# Fitting a minibinder to a cyclophilin-like domain

Our target is a bacterial cyclophilin TM1367-like domain-containing protein: MEIKLIIENEEFSGRLYDNPTGRKIAEMLPLIIRMSRWGDEYYGSIGARFPLADDATDEMKVGELAYWPSGSAFCIFFGPTPVSHGNEPRMASEGNPFGMLKGDVSPLKKMGGSISVRVEKI

Our starting design is an 89-residue minibinder: SILYYMAELFEEKGRKFAAEIIRRHAEENDDLTFDVLQEISRDIIEEVGKKSEKKAKLRLRTFLLFYTAYAQGDEEKMESIPFEPDDDQ

Backbone model:
């Protein structure tokens, strides 16, 4: 499923994976999420509990969207976080990858400590 | 300061090493900025992790839950942050 994220004055295209978490996220769109910065990650609670996926992991890819069960959070990864072993994005604990942003995500690195994210189907 | 409040809460719940880390940062910082959040996160992983990697991850999760409530301005949630079941530190 094709989606877009509207963040301040920027727009990012992406997609939801065809997996259980991605399908649950799709059912909740559109979303408006207040997100906090943690390294090169933004995250914000969506108030929904999802089970940990069979493919849960803490190592993410640049541009990847994932669900953090501890905070019931929608997460956006764009570089290393405080728990990264090197330059890889890494979630604070295992979570469920559910999507990927397309193209250049480096504008996220220049944004502040808190943002508001609108997530929509295209 | 919010950092002193967090440190006292962790101390009250028996998380002495994490409390000392947070208190140390509170002595030099009036607010929980992006940079302070990252430094505390790294210090918890490194310093608590020398004793127990499992406990370091649990302390970090609790700390981030508190920060999330603080960043949202949710005072009721800040006062009710659940501490994980493994609470002997």
């Amino acid at each position: 499923m094709e989606i877009k994220l509207i963040i301040e004055n920027e727009e990012f295209s992406g997609r939801l994976y065809d997996n259980p978490t991605g399908r649950k996220i799709a059912e909740m769109l559109p979303l408006i999420i207040r997100m906090s910065r943690w390294g090169d990650e933004y995250y914000g609670s969506i108030g929904a509990r999802f089970p940990l996926a069979d493919d849960a992991t803490d190592e993410m890819k640049v541009g990847e969207l994932a669900y953090w069960p501890s905070g019931s959070a929608f997460c956006i990864f764009f570089g290393p976080t405080p728990v990264s072993h090197g330059n890889e994005p890494r979630m604070a604990s295992e979570g469920n990858p559910f999507g990927m942003l397309k193209g250049d995500v480096s504008p996220l690195k220049k944004m502040g400590g808190s943002i508001s994210v609108r997530v929509e189907k295209i | 300061s919010i950092l002193y409040y967090m440190a006292e809460l962790f101390e009250e719940k028996g998380r002495k090493f994490a409390a000392e880390i947070i208190r140390r940062h509170a002595e030099e910082n009036d607010d929980l900025t992006f940079d302070v959040l990252q430094e505390i996160s790294r210090d918890i992983i490194e310093e608590v992790g020398k004793k127990s990697e499992k406990k370091a991850k649990l302390r970090l999760r609790t700390f981030l839950l508190f920060y999330t409530a603080y960043a949202q301005g949710d005072e009721e949630k800040m006062e009710s942050i659940p501490f994980e079941p493994d609470d002997d530190q």

Let's get to know the site. The target offers an aromatic patch made of Trp38, Tyr43 and Trp68, all on strands, with Gly39, Pro82 and Val83 in nearby loops. The binder meets this surface with its third and fourth helices.

Every structure I describe is modelled, and every effect on binding is computed rather than measured. Each round edits the parent, meaning the best binder design so far.

## 1. Position 68

We begin on helix 4, with glutamine in place of Thr68. The variant outperforms its parent in silico. Threonine hydrogen-bonds to the target's Tyr43. Glutamine gives up that bond but stays against the ring, and bonds to the backbone of the target's Gly71. Its longer reach probably explains the gain, and we keep it.

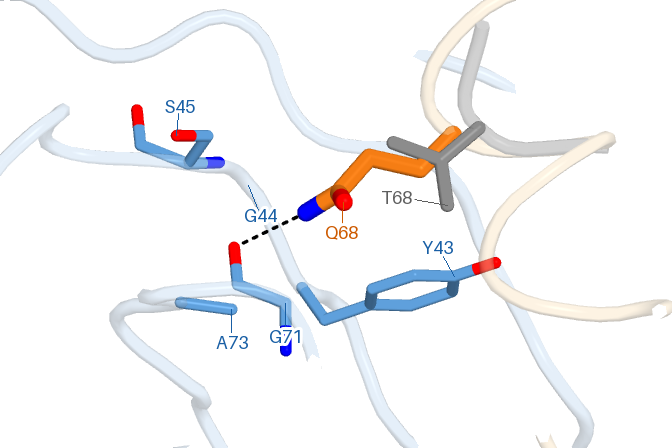
Glutamine (orange) in place of Thr68 (gray), with target residues including Tyr43 and Gly71 in blue. These views use one predicted model apiece and draw its polar contacts as dashes; a bond that most other predictions lack is treated as absent in the text.

## 2. Positions 64 and 72

Next come phenylalanine in place of Leu64 and alanine in place of Gln72. The pair is predicted to be very harmful. In the parent, leucine nestles against the target's Trp38 and Trp68, while Gln72 only grazes the target's Ser45. The variant cannot be placed reliably, so crowding by the new ring is only a guess.

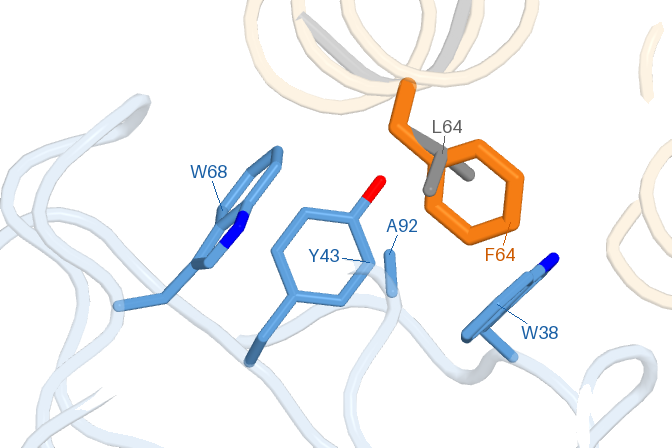
Phenylalanine in place of Leu64, overlaid on the parent's pose beside the target's Trp38, Tyr43 and Trp68.

## 3. Positions 64 and 72

Now take alanine in place of Leu64 and serine in place of Gln72. This underperforms badly in silico, again without a trustworthy pose. Alanine may leave a gap beside the target's tryptophans, though neither round separates the two positions.

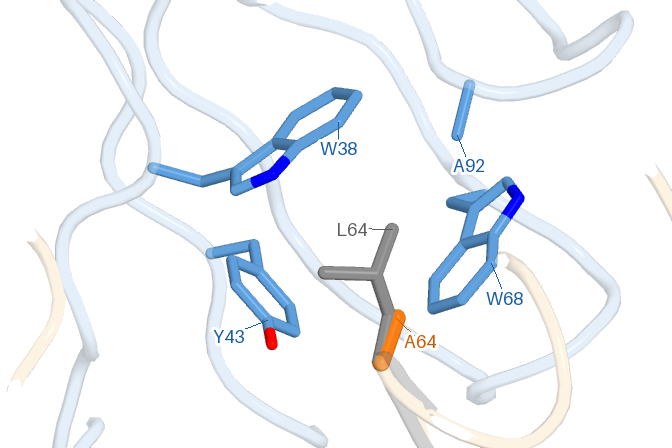
Alanine in place of Leu64, overlaid on the parent's pose near the target's Trp38, Tyr43 and Trp68.

## 4. Positions 38 and 71

Here we have asparagine in place of both Gln38 and Ala71. The combination is predicted to be helpful, and both edits carry forward. On helix 3, the shorter amide preserves a hydrogen bond to the backbone of the target's Gly39. On helix 4, alanine hardly reaches the target's Ser36, whereas asparagine hydrogen-bonds to it. That bond is a plausible contributor, but the credit belongs to the pair.

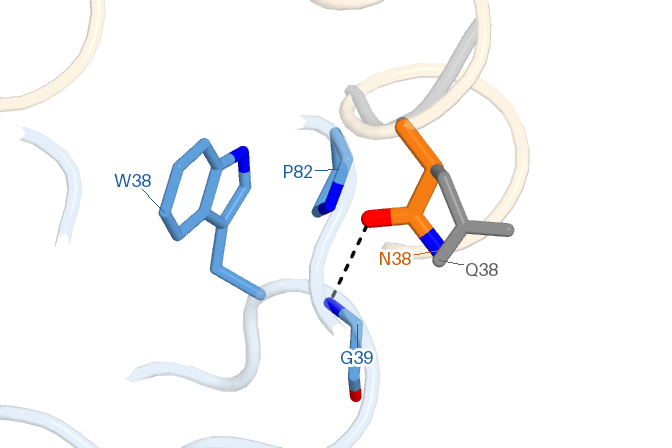
Asparagine in place of Gln38, with the target's Trp38, Gly39 and Pro82.

## 5. Positions 60 and 72

Tyrosine in place of Leu60, with leucine in place of Gln72, is predicted to be harmless but no improvement, so the parent stays. Tyrosine keeps contact with the target's Trp38, reaches its Val83 and bonds to its Ala92 backbone, while Leu72 rests on the target's Arg34. Meanwhile, the binder's Gln68 switches its backbone partner from the target's Gly71 to Arg34. Notice that added contacts need not improve a design.

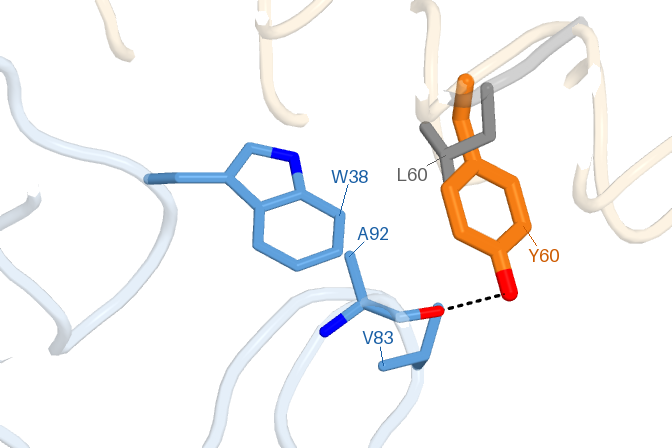
Tyrosine in place of Leu60, with the target's Trp38, Val83 and Ala92.

## 6. Positions 68 and 71

With methionine in place of Gln68 and tryptophan in place of Asn71, the design roughly matches its parent in silico. Hydrogen bonds to the target's Gly71 and Ser36 give way to broader packing that takes in its Gly44 and Ser114. Perhaps the two effects cancel. We keep the parent.

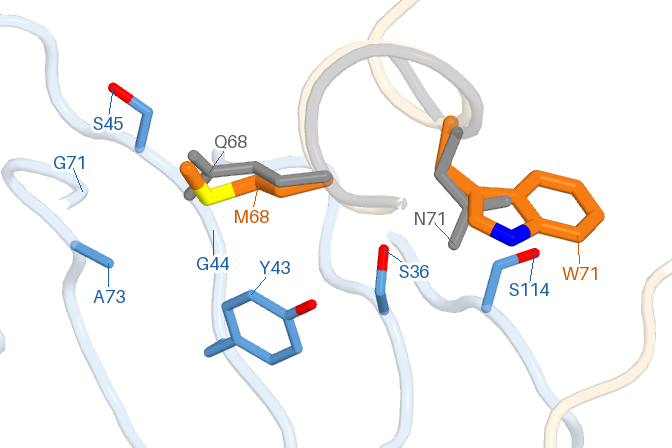
Methionine in place of Gln68 and tryptophan in place of Asn71, near the target's Ser36, Tyr43, Gly71 and Ser114.

## 7. Positions 37 and 65

This round puts alanine in place of Leu37 and valine in place of Leu65. It outperforms the parent in silico, and we adopt both edits. Alanine nearly lets go of the target's Trp38, while valine stays on the target's Trp68 and adds its Ser70. Elsewhere, the binder's Tyr67 gains a bond to the backbone of the target's Arg37, and the binder's Arg61 loses one to Ser70. Smaller side chains may let the helices settle differently, though we cannot say which edit matters.

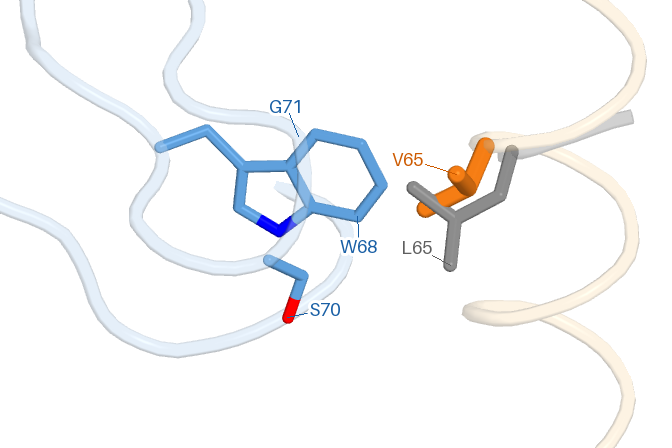
Valine in place of Leu65, with the target's Trp68, Ser70 and Gly71.

## 8. Position 34

On helix 3, glutamine in place of Phe34 is predicted to be harmless, with no gain to carry forward. It still lies against the target's Arg37 and Gly113, losing only Gly112. An aromatic ring seems optional here.

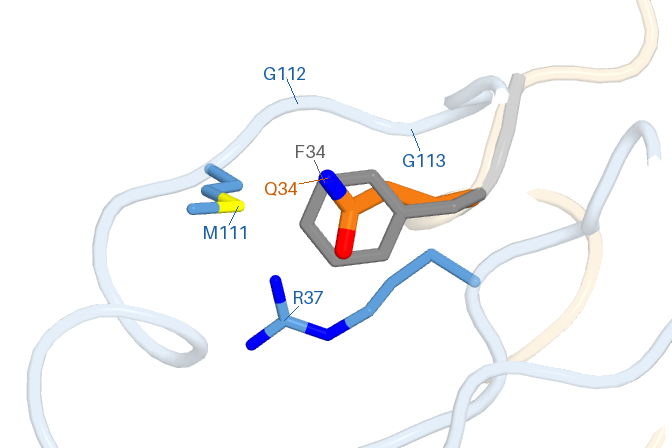
Glutamine in place of Phe34, with the target's Arg37, Gly112 and Gly113.

## 9. Positions 41 and 68

Consider leucine in place of both Ser41 and Gln68. In silico, this underperforms by a wide margin. Serine's hydrogen bond to the target's Trp38 disappears, as does glutamine's to the target's Gly71 backbone. Both leucines still touch the target, but hydrocarbon side chains cannot replace those bonds, and extra bulk at position 41 may disturb the fit.

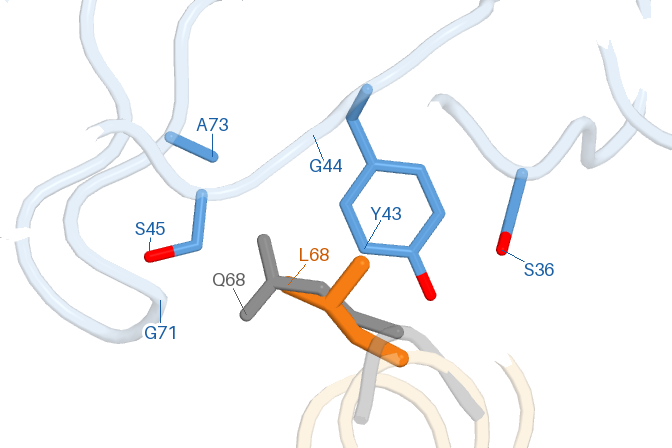
Leucine in place of Gln68, with the target's Tyr43, Ser45 and Gly71.

## 10. Positions 34 and 38

Serine in place of Phe34 and aspartate in place of Asn38 leave the design about level in silico, so the parent stands. Serine retains contact with the target's Arg37. Aspartate, shaped much like asparagine, holds the same bond to the target's Gly39 backbone and still touches its Pro82, which may be why the charge is tolerated.

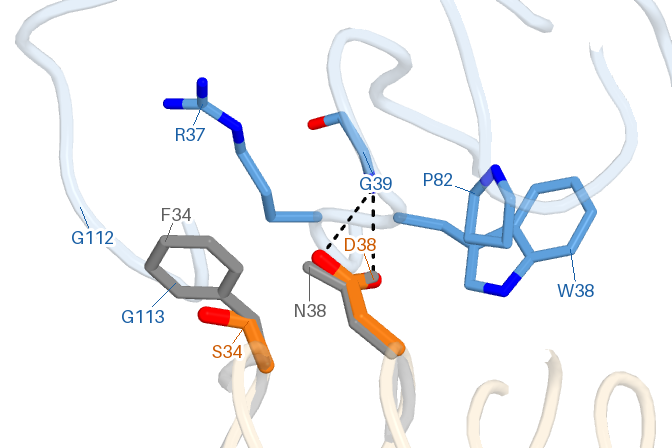
Aspartate in place of Asn38 and serine in place of Phe34, near the target's Arg37, Gly39 and Pro82.

## 11. Positions 68 and 71

Now we put threonine in place of Gln68 and leucine in place of Asn71. Together they are predicted to be strongly harmful. Threonine bonds to the target's Tyr43 but falls short of its Gly71, and leucine forfeits asparagine's bonds to the target's Ser36 and Ser114. Round 6 also removes both amides, but its longer side chains may compensate through packing in a way these cannot.

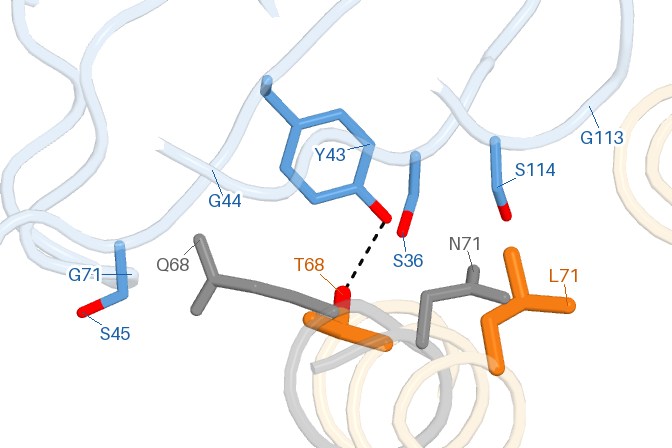
Threonine in place of Gln68 and leucine in place of Asn71, near the target's Ser36, Tyr43, Gly71 and Ser114.

## 12. Position 45

Methionine in place of Ile45, on helix 3, performs much like the parent in silico and is not kept. Contact with the target's Val83 fades, while the binder's Arg42 picks up the target's Pro82. Close packing on Val83 appears dispensable.

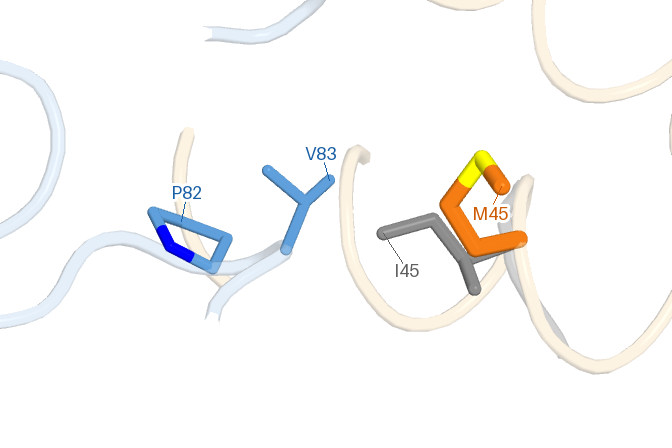
Methionine in place of Ile45, with the target's Pro82 and Val83.

## 13. Position 34

What about tryptophan in place of Phe34? It is predicted to be harmless, and the parent remains. The larger ring touches the target's Arg37 and Gly113, just as glutamine does, so size alone seems to buy nothing.

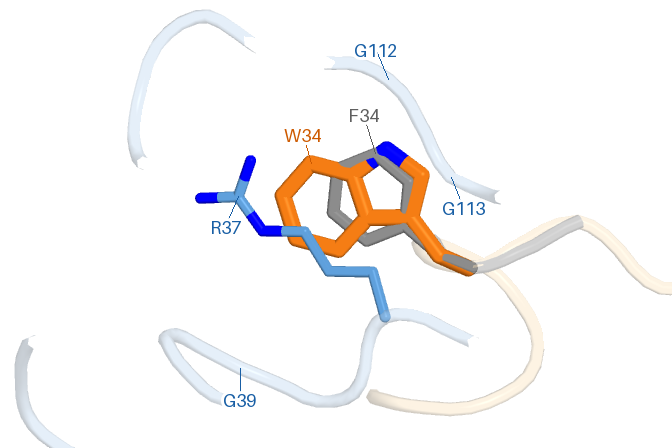
Tryptophan in place of Phe34, with the target's Arg37, Gly112 and Gly113.

## 14. Position 64

Glutamate in place of Leu64 underperforms severely in silico. It still touches the target's Trp38 and Trp68, and the backbone hydrogen bond to its Tyr43 survives, but packing on that tyrosine is lost. We now have a negative charge among aromatic rings and close to the target's Glu41. Repulsion and the cost of shedding water are both likely penalties.

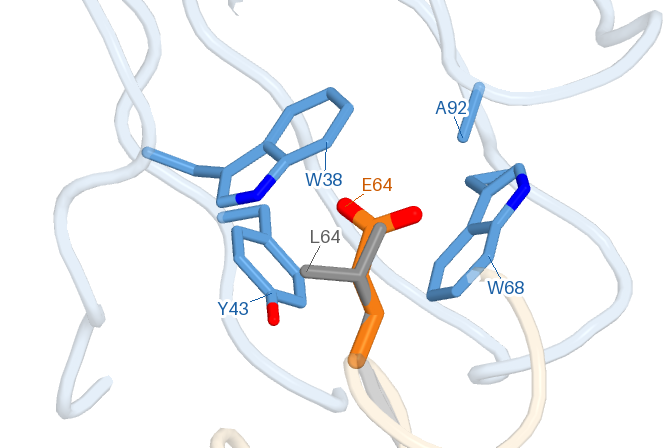
Glutamate in place of Leu64, with the target's Trp38, Tyr43 and Trp68.

## 15. Positions 41 and 45

Methionine in place of Ser41, with phenylalanine in place of Ile45, is predicted to be very harmful. Phenylalanine still meets the target's Val83, but methionine loses serine's hydrogen bond to the target's Trp38 and its contact with Pro82. As in round 9, a bulky residue at position 41 accompanies a steep drop, although neither round tests it alone.

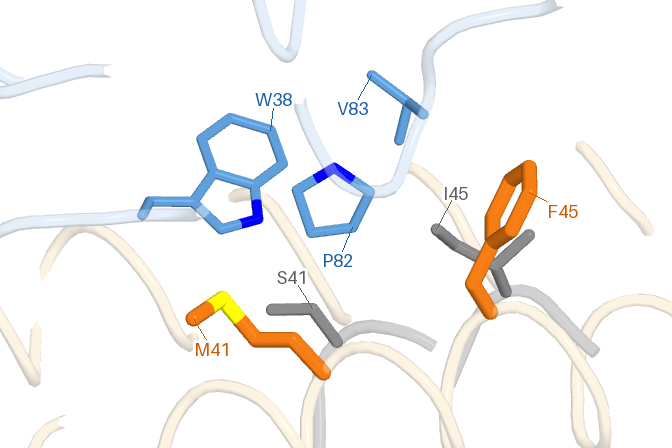
Methionine in place of Ser41 and phenylalanine in place of Ile45, near the target's Trp38, Pro82 and Val83.

## 16. Position 34

Tyrosine in place of Phe34 roughly ties with the parent in silico and is not adopted. It adds a hydrogen bond to the target's Gly39 backbone and touches its Trp38, while the binder's Asn38 slips off the target's Pro82. The contacts do not clearly explain why the new bond brings no gain.

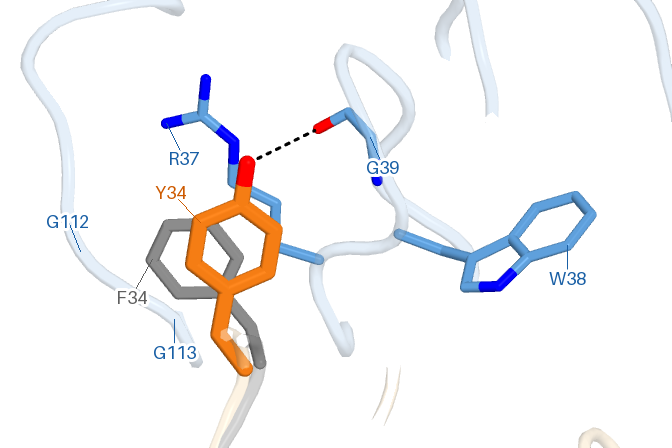
Tyrosine in place of Phe34, with the target's Arg37, Trp38 and Gly39.

## What the target wants

The best design of the series comes from round 7: SILYYMAELFEEKGRKFAAEIIRRHAEENDDLTFDVANEISRDIIEEVGKKSEKKAKLRLRTFLVFYQAYNQGDEEKMESIPFEPDDDQ

It carries Ala37, Asn38, Val65, Gln68 and Asn71. It far outperforms the start in silico, and its interface is predicted with confidence.

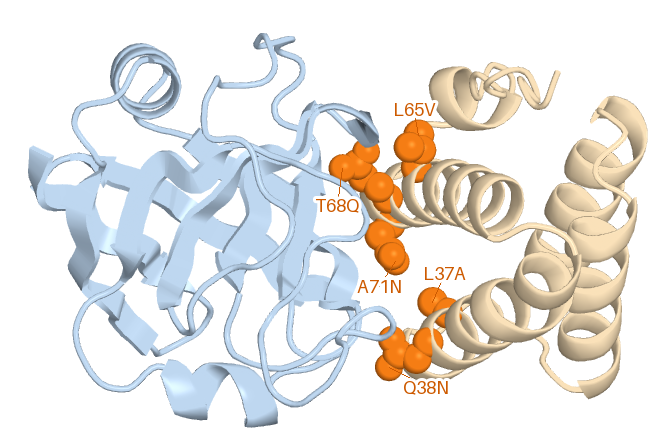
The final complex, with the target pale blue, the binder pale orange and side chains that differ from the start as orange spheres.

So what should you take away? At the centre, the predictions favor leucine at binder position 64, against the target's Trp38, Tyr43 and Trp68. Beside it, they favor a small hydrogen-bonding serine at binder position 41, though that evidence comes from paired edits.

Around this centre, they favor amides. The binder's Gln68 reaches the target's Gly71 backbone, Asn38 reaches the target's Gly39 backbone, and Asn71 bonds to the target's Ser36 and Ser114. The binder's smaller Ala37 and Val65 are favored as a pair, while position 34 accepts small, polar and aromatic side chains alike.

The predictions argue against a negative charge at binder position 64, and more tentatively against resizing that leucine or adding bulk at 41. They also disfavor giving up the amides at 68 and 71, unless broader packing takes the place of their hydrogen bonds.